# An antibody Fv against a Clostridiaceae DUF3006 protein

The starting design was an antibody Fv that sat across two surfaces of a DUF3006 domain-containing protein from Clostridiaceae. Its heavy chain lay against the target's C-terminal helical region, and its light chain reached from there to the neighbouring strands. All structures and binding outcomes here are computer predictions, not measurements.

Target sequence: MKGVVDRIEGNMVVVVLDDEQVVEINIDDFEDKVKEGDVVFKRCLKWAVDYKETEKRKETVEKYLDLFEE

Starting design: VH: QVQLVQSGAEVKKPGSSVKVSCKASGGNSDLYNDSWVRQAPGQGLEWMGGIVPISGTTNYAQKFQGRVTITADESTSTAYMELSSLRSEDTAVYYCARGPMLFWVSQFWGQGTLVTVSS VL: DIVMTQSPDSLAVSLGERATINCKSSQSLYDYLAELHSLAWYQQKPGQPPKLLIYWASKRASGVPDRFSGSGSGTDFTLTISSLQAEDVAVYYCQQFRLTPATFGQGTKVEIK

Modelled complex:
């Protein structure tokens, strides 16, 4: 179960999962300090940040930011 | 330059189905999505769903879930949208559109296909 | 679903004057991976398909005149036509592409006063 942190409101971390479902996770349920834009996944009973996947997704997205050339 | 050409206008009875085709020509990338947007007479644009043909992944607006099927045939460069259980409020112009694979922004548009549902 | 609300529904502007169309989303359109706002603007003339004008809130699509500009962030966005021309009479739509369904605003009809 993997997704991207959409926003953090107090102790509530809002994550948009890869299937676009939205889940709300208590910030205390994270193993790491989490910020908006991080790729996160559930590991056992807690959530963790996937730093390498976060960087990879940012690099992949950059390929699609521009329209097709005409 | 990508061009999208859709199948011709159709008149359908309530309860039937319609399948609209969208044939692409031009372009040098297979990293795109195709989406379907409809517009009832005098009304605004309504996103119905789309497909990423290279992966076969589809996304449907909840309003159309269960009635719409979007497919693609990469060998003929053609996408299809089938809408079933038609009713009079499905009367609209149906557009196909194409954009970059990861984002549902529509750069190229077909000419539209008028589907009229009447008894 | 993300609701997109445009204002006004219709707008009459004199030739050569500025037209301003607002679009508000029910939640933020900022994409932290792209580091851009997932908002597009389209122009539609009668009997024609929509034409993409602006994407990522402020980037003009190829061939779009400089008089068209997009701005905004978060939930509030604006399309500006700095000097309205006769050929700009159309209906304008905003669209979010942050989440599926990639919803449109209801449209803003622009007319010459």

Binder residues carry H: or L: for the heavy or light chain, and target residues have no prefix. Numbering is sequential along each chain and follows no antibody scheme.

On the helical side, CDR-H3 covered V61, Y64, L65, L67 and F68, with help from CDR-H1 and the light chain. L:L33 lay between V4 on a strand and the helical R57 and K58. The other side was more polar, with L:R98 forming a salt bridge to D6, L:T100 hydrogen bonding to E20, and L:Y32 to E36.

## CDR-L3 and the helical face

The first mutant, L:L99→M in CDR-L3, left predicted binding about the same and was not kept. Leucine had only grazed V16 and E20, whereas methionine settled against V16, but the closer contact brought no evident benefit.

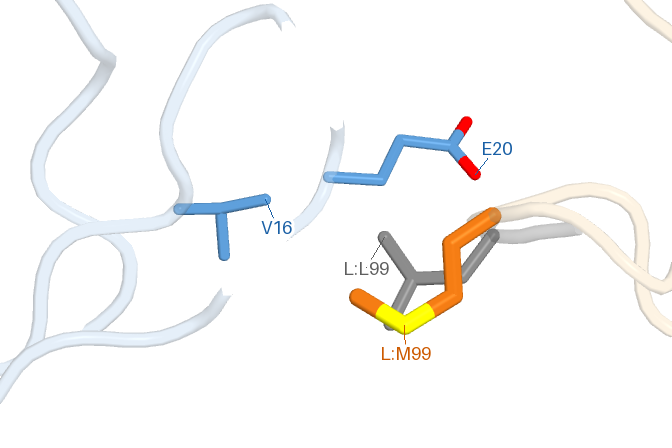
L:L99→M beside V16 and E20, with the old side chain gray, the new one orange and target residues blue. The close-ups each come from a single predicted structure, whose polar contacts are dashed; the text goes by what most predictions agree on, which may be fewer bonds.

Combining H:Y32→G in CDR-H1, H:G99→D in CDR-H3 and L:L36→W in CDR-L1 made predicted binding far weaker. H:Y32 had rested on F68, H:G99 had skimmed it, and L:L36 had covered L65. The mutant could not be placed reliably. Losing a ring, bringing charge near F68 and crowding L65 were all plausible causes, and they could not be separated.

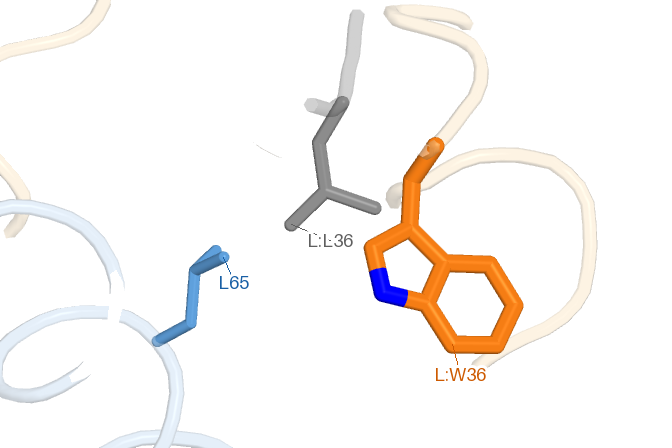
L:L36→W beside target L65.

A large loss of affinity was also expected from H:L102→R in CDR-H3, L:L33→V in CDR-L1 and the framework substitution L:Y55→M. The original side chains had all provided packing: H:L102 against V61 and Y64, L:L33 against V4, R57 and K58, and L:Y55 against L67. No dependable pose emerged to show which mattered most.

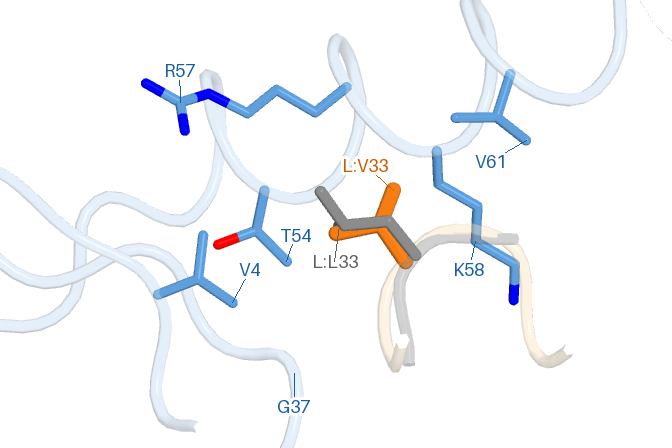
L:L33→V among V4, G37, R57, K58 and V61.

With H:L102→R joined instead by H:F103→P and L:L36→F, predicted binding was again far weaker. These positions had together covered V61, Y64 and L65. The new arrangement was uncertain, but arginine brings charge to a hydrophobic surface, and proline both removes an aromatic ring and constrains the loop. The starting design remained the best design so far.

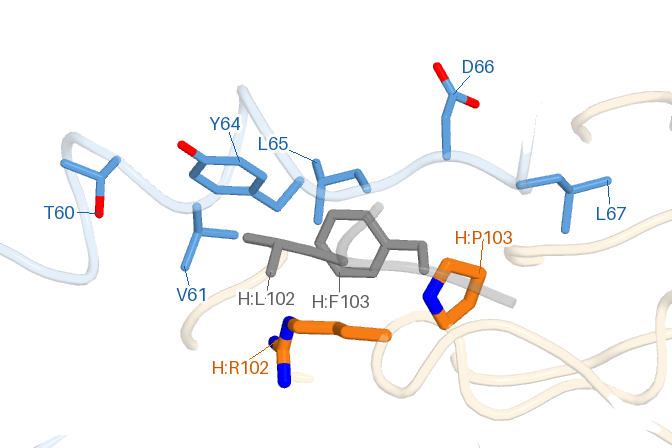
H:F103→P and H:L102→R facing the target segment that includes V61, Y64 and L65.

## CDR-L1 and the middle of CDR-H3

L:D31→N in CDR-L1 made no appreciable difference to predicted binding and was set aside. Neither the acid nor the amide held a steady contact with the target. Nearby L:L33 picked up V61, to no apparent advantage.

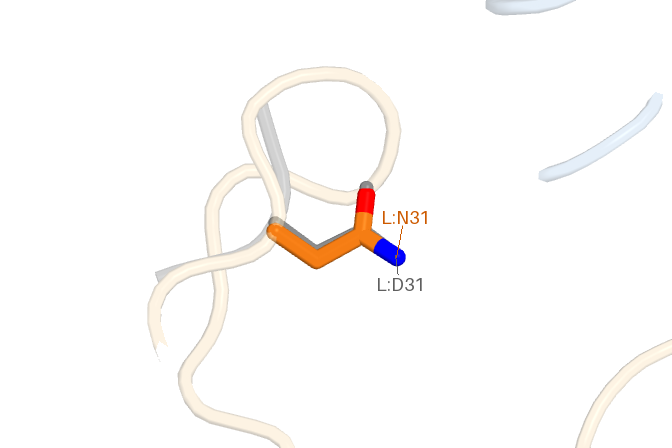
L:D31→N, with no target residue close enough to be drawn.

Expected affinity was likewise about unchanged by H:M101→G in CDR-H3, so this mutant was not adopted. Methionine had leaned on Y64, while glycine only brushed Y64 and F68. H:P100 gained F68, but H:L102 lost V61 and Y64, and H:F103 lost L65. The methionine appeared dispensable despite its place in the interface.

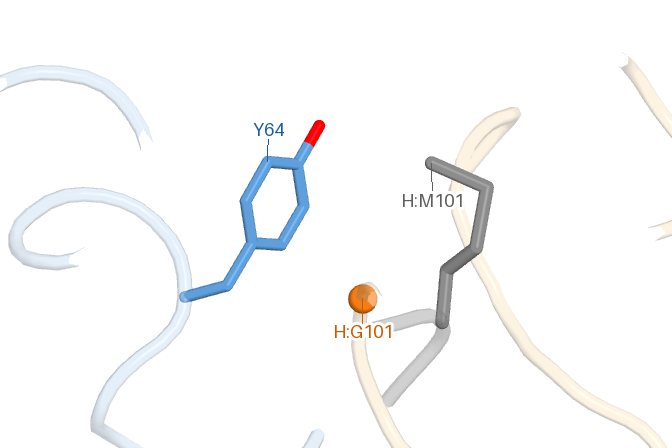
H:M101→G beside target Y64.

The next mutant combined H:M101→G with H:V52→I in CDR-H2 and L:Y32→H in CDR-L1, and its predicted binding was stronger. Neither residue at H:52 made steady contact, and H:G101 again only brushed the helix. Tyrosine at L:32 had hydrogen bonded to E36 and lain against E36 and G37. The smaller histidine kept that packing, added D6, and hydrogen bonded to the D6 backbone instead. This made it a plausible contributor, although no mutant isolated it. All three substitutions were carried forward.

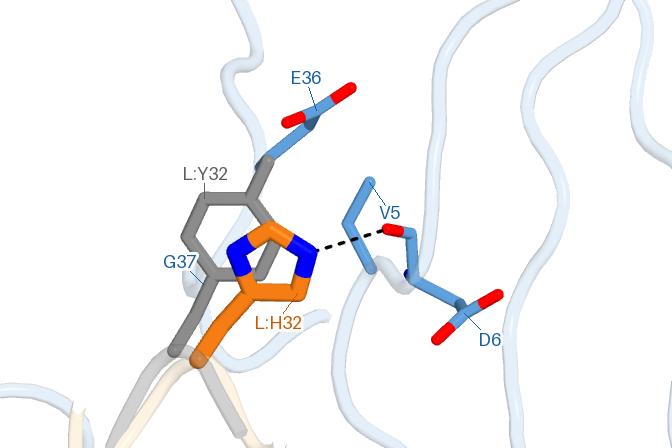
L:Y32→H near V5, D6, E36 and G37.

On that background, L:L33→A in CDR-L1 was expected to reduce affinity sharply. Leucine had bridged V4, R57 and K58, and the alanine mutant had no trustworthy pose. A methyl group was probably too small to fill the space between strand and helix. The earlier mutant containing L:L33→V was consistent with a need for leucine's reach.

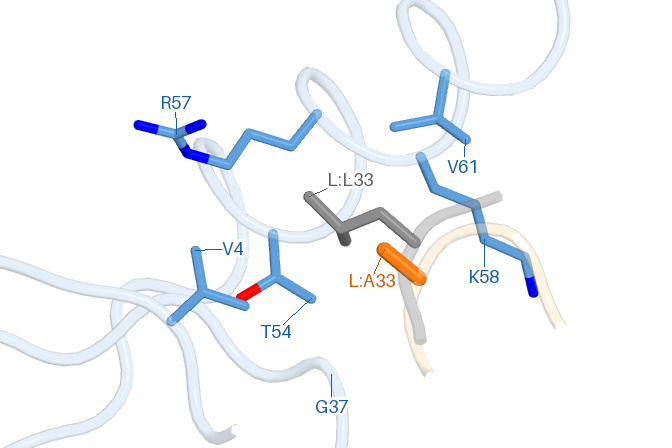
L:L33→A among V4, G37, R57, K58 and V61.

## The acidic edges

L:S62→D in CDR-L2 weakened predicted binding. Serine had scarcely reached E70, the target's last residue, whereas aspartate pressed against it and brought like charges together. Repulsion was the likely cause, though H:F103 also lost its contact with Y64.

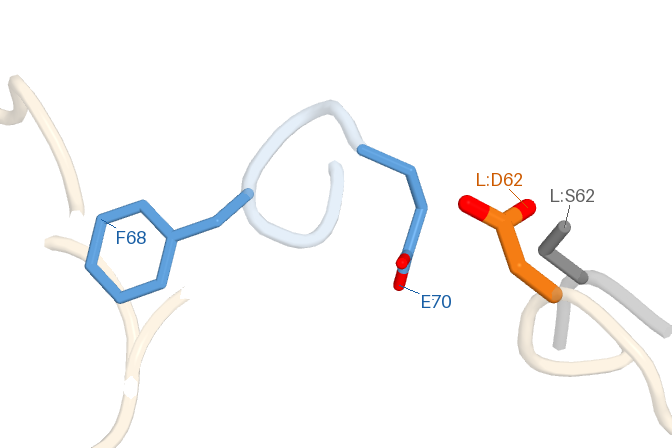
L:S62→D near F68 and E70.

Predicted binding was also weaker when H:G101→W in CDR-H3 accompanied L:L99→N and L:T100→R in CDR-L3. Tryptophan packed against Y64, but H:F103 lost both Y64 and V61. Asparagine gave up leucine's packing on E20 and only grazed D6, while arginine replaced threonine's hydrogen bonds to E20 with a salt bridge.

Elsewhere, L:H32 switched its hydrogen bond from the D6 backbone to E36, L:R98 bonded to that backbone, and L:E35 approached the like-charged E62. The new contacts apparently did not repay the disruption.

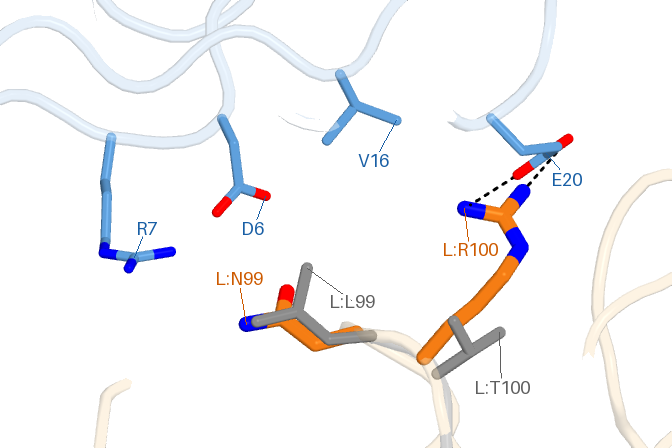
L:T100→R and L:L99→N near D6, R7, V16 and E20, with the old binder laid onto the new pose.

## Around the target's C-terminal end

H:P100→D in CDR-H3 gave far weaker predicted binding. Proline had sat against L67 and F68, and the mutant could not be positioned with confidence. Burying a carboxylate against those side chains would be costly, and the loop may also have missed proline's rigidity.

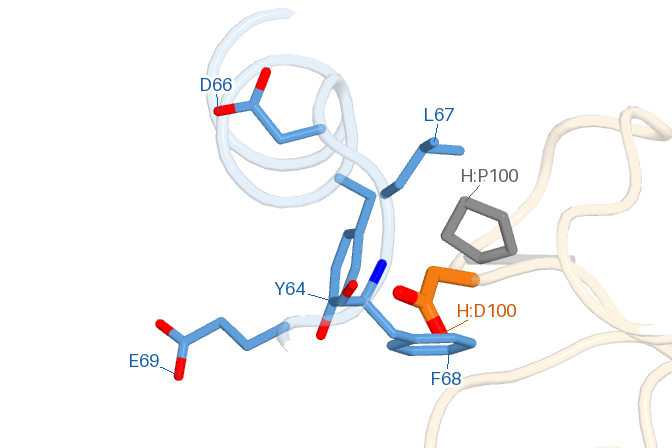
H:P100→D near Y64, L67 and F68, with the mutant laid onto the earlier design's pose.

H:N33→S in CDR-H1 was expected to enhance affinity, and this mutant became the best design so far. Neither asparagine nor serine touched the target consistently, so the contacts did not explain the gain.

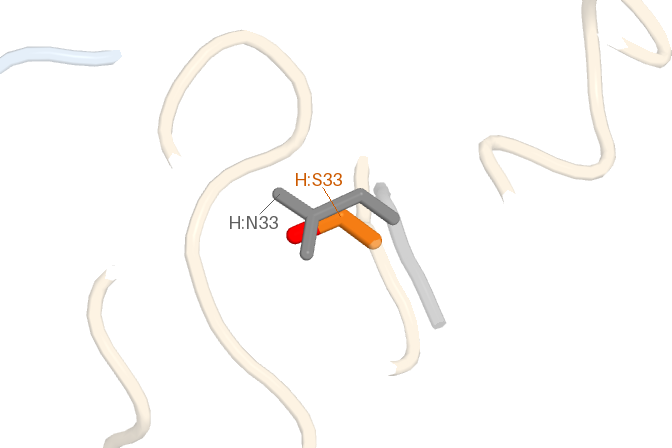
H:N33→S, with no target residue near enough to be shown.

Back in CDR-L2, L:S62→T left expected affinity essentially level, and serine stayed. Both residues made only glancing contact with E70. Tolerance of a larger neutral side chain supported the idea that charge had been the trouble with aspartate.

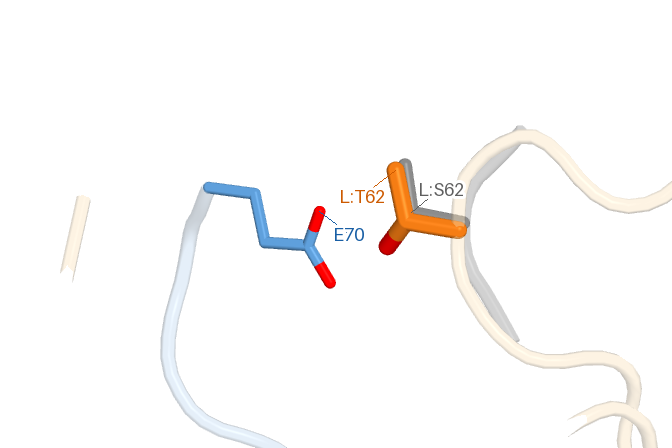
L:S62→T beside target E70.

At the base of CDR-H3, H:G99→N made predicted binding weaker. Like glycine, asparagine hardly touched F68, but other contacts shifted: H:P100 exchanged Y64 for F68, H:S29 lost F68, and H:L102 lost V61. Glycine may have allowed a loop shape that a side chain disturbed, which would also fit the earlier mutant containing H:G99→D.

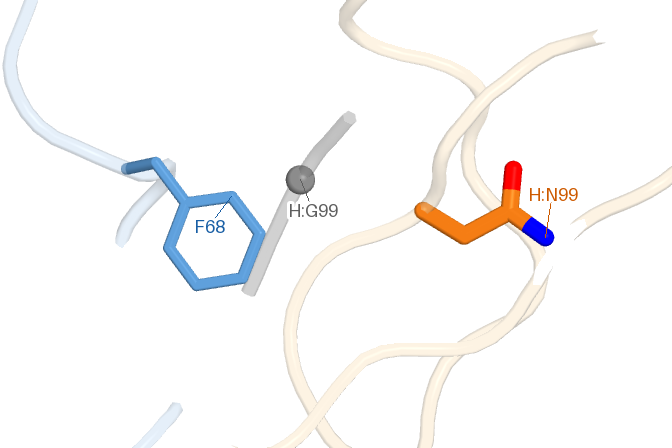
H:G99→N beside target F68.

Further along that loop, H:F103→I was expected to reduce affinity greatly. The phenyl ring had lain against V61 and Y64, and no reliable pose was found with isoleucine. Hydrophobicity alone seemed insufficient, perhaps because a branched side chain cannot match the ring's reach and flat face.

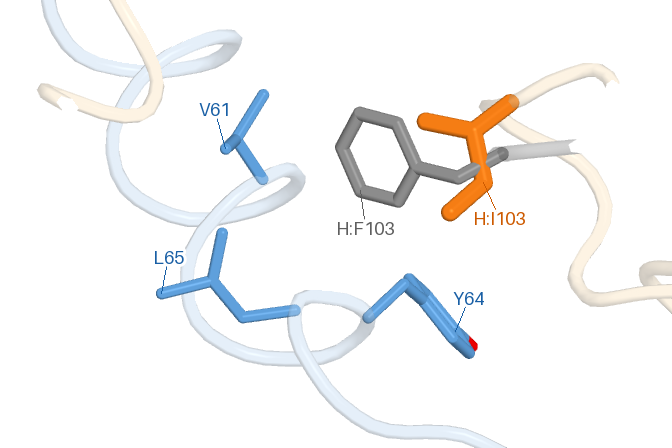
H:F103→I facing V61, Y64 and L65.

## CDR-L2 and CDR-H1 along the helix

With L:W56→A in CDR-L2, predicted binding was stronger, and the substitution was kept. Tryptophan had packed against L65 and hydrogen bonded to its backbone, whereas alanine made no steady contact. Across the interface, H:L31 gained K63, H:P100 gained F68 and H:L102 gained T60, while H:S29 and H:Y32 left F68 and H:Q1 left E70. Removing the bulky ring may have let the helix settle more favorably against the heavy chain.

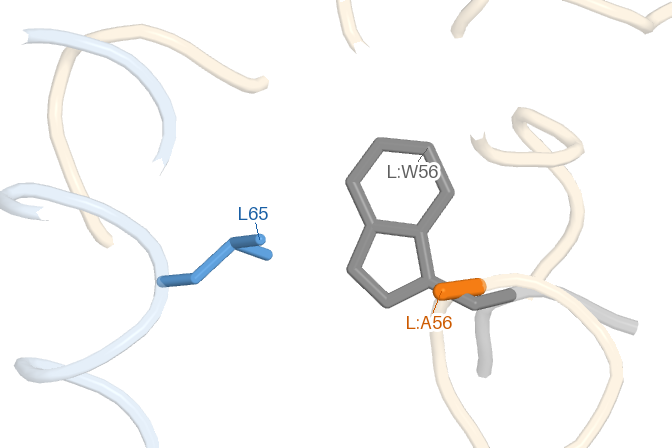
L:W56→A beside target L65.

Together, H:L31→E in CDR-H1, L:Y30→T in CDR-L1 and L:L99→E in CDR-L3 weakened predicted binding and were dropped. H:E31 formed a salt bridge with K63 but gave up leucine's packing on Y64 and L67. L:T30 lost tyrosine's faint contact with D6. L:E99 no longer met E20, possibly through repulsion, and L:T100 also lost its packing there, although L:Y55 gained L65. The lost packing probably outweighed the salt bridge, but no single substitution could be blamed.

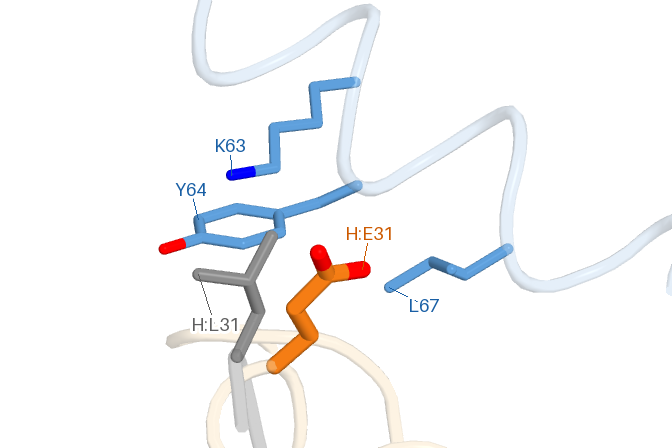
H:L31→E near K63, Y64 and L67.

## The whole interface

The best design overall carried H:N33→S, H:V52→I, H:M101→G, L:Y32→H and L:W56→A. Its predicted binding was far stronger than that of the starting design, and its interface was modelled with confidence.

Final design: VH: QVQLVQSGAEVKKPGSSVKVSCKASGGNSDLYSDSWVRQAPGQGLEWMGGIIPISGTTNYAQKFQGRVTITADESTSTAYMELSSLRSEDTAVYYCARGPGLFWVSQFWGQGTLVTVSS VL: DIVMTQSPDSLAVSLGERATINCKSSQSLYDHLAELHSLAWYQQKPGQPPKLLIYAASKRASGVPDRFSGSGSGTDFTLTISSLQAEDVAVYYCQQFRLTPATFGQGTKVEIK

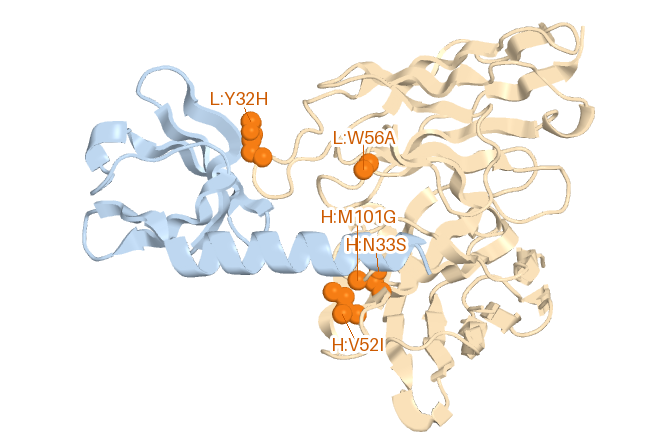
The final complex, with the target pale blue, the binder pale orange and side chains that differ from the start as orange spheres.

The predictions favored hydrophobic cover for the target's helical face: an aromatic ring at H:103 against Y64, L65 and F68, proline at H:100 against Y64, L67 and F68, and leucine at L:33 between strand and helix. Single substitutions at each were very costly. Leucines at H:31, H:102 and L:36 extended this surface, though they were only changed in combinations. On the acidic side, the favored design used polar partners, with L:H32 at E36, L:R98 at D6 and L:T100 at E20.

Around these contacts, the predictions preferred small residues, namely glycine at H:99, serine at H:33 and alanine at L:56, and they tolerated glycine at H:101. They disfavored an acid next to E70, charge against the hydrophobic face, shortening L:L33, and combinations that gained a salt bridge while giving up established packing.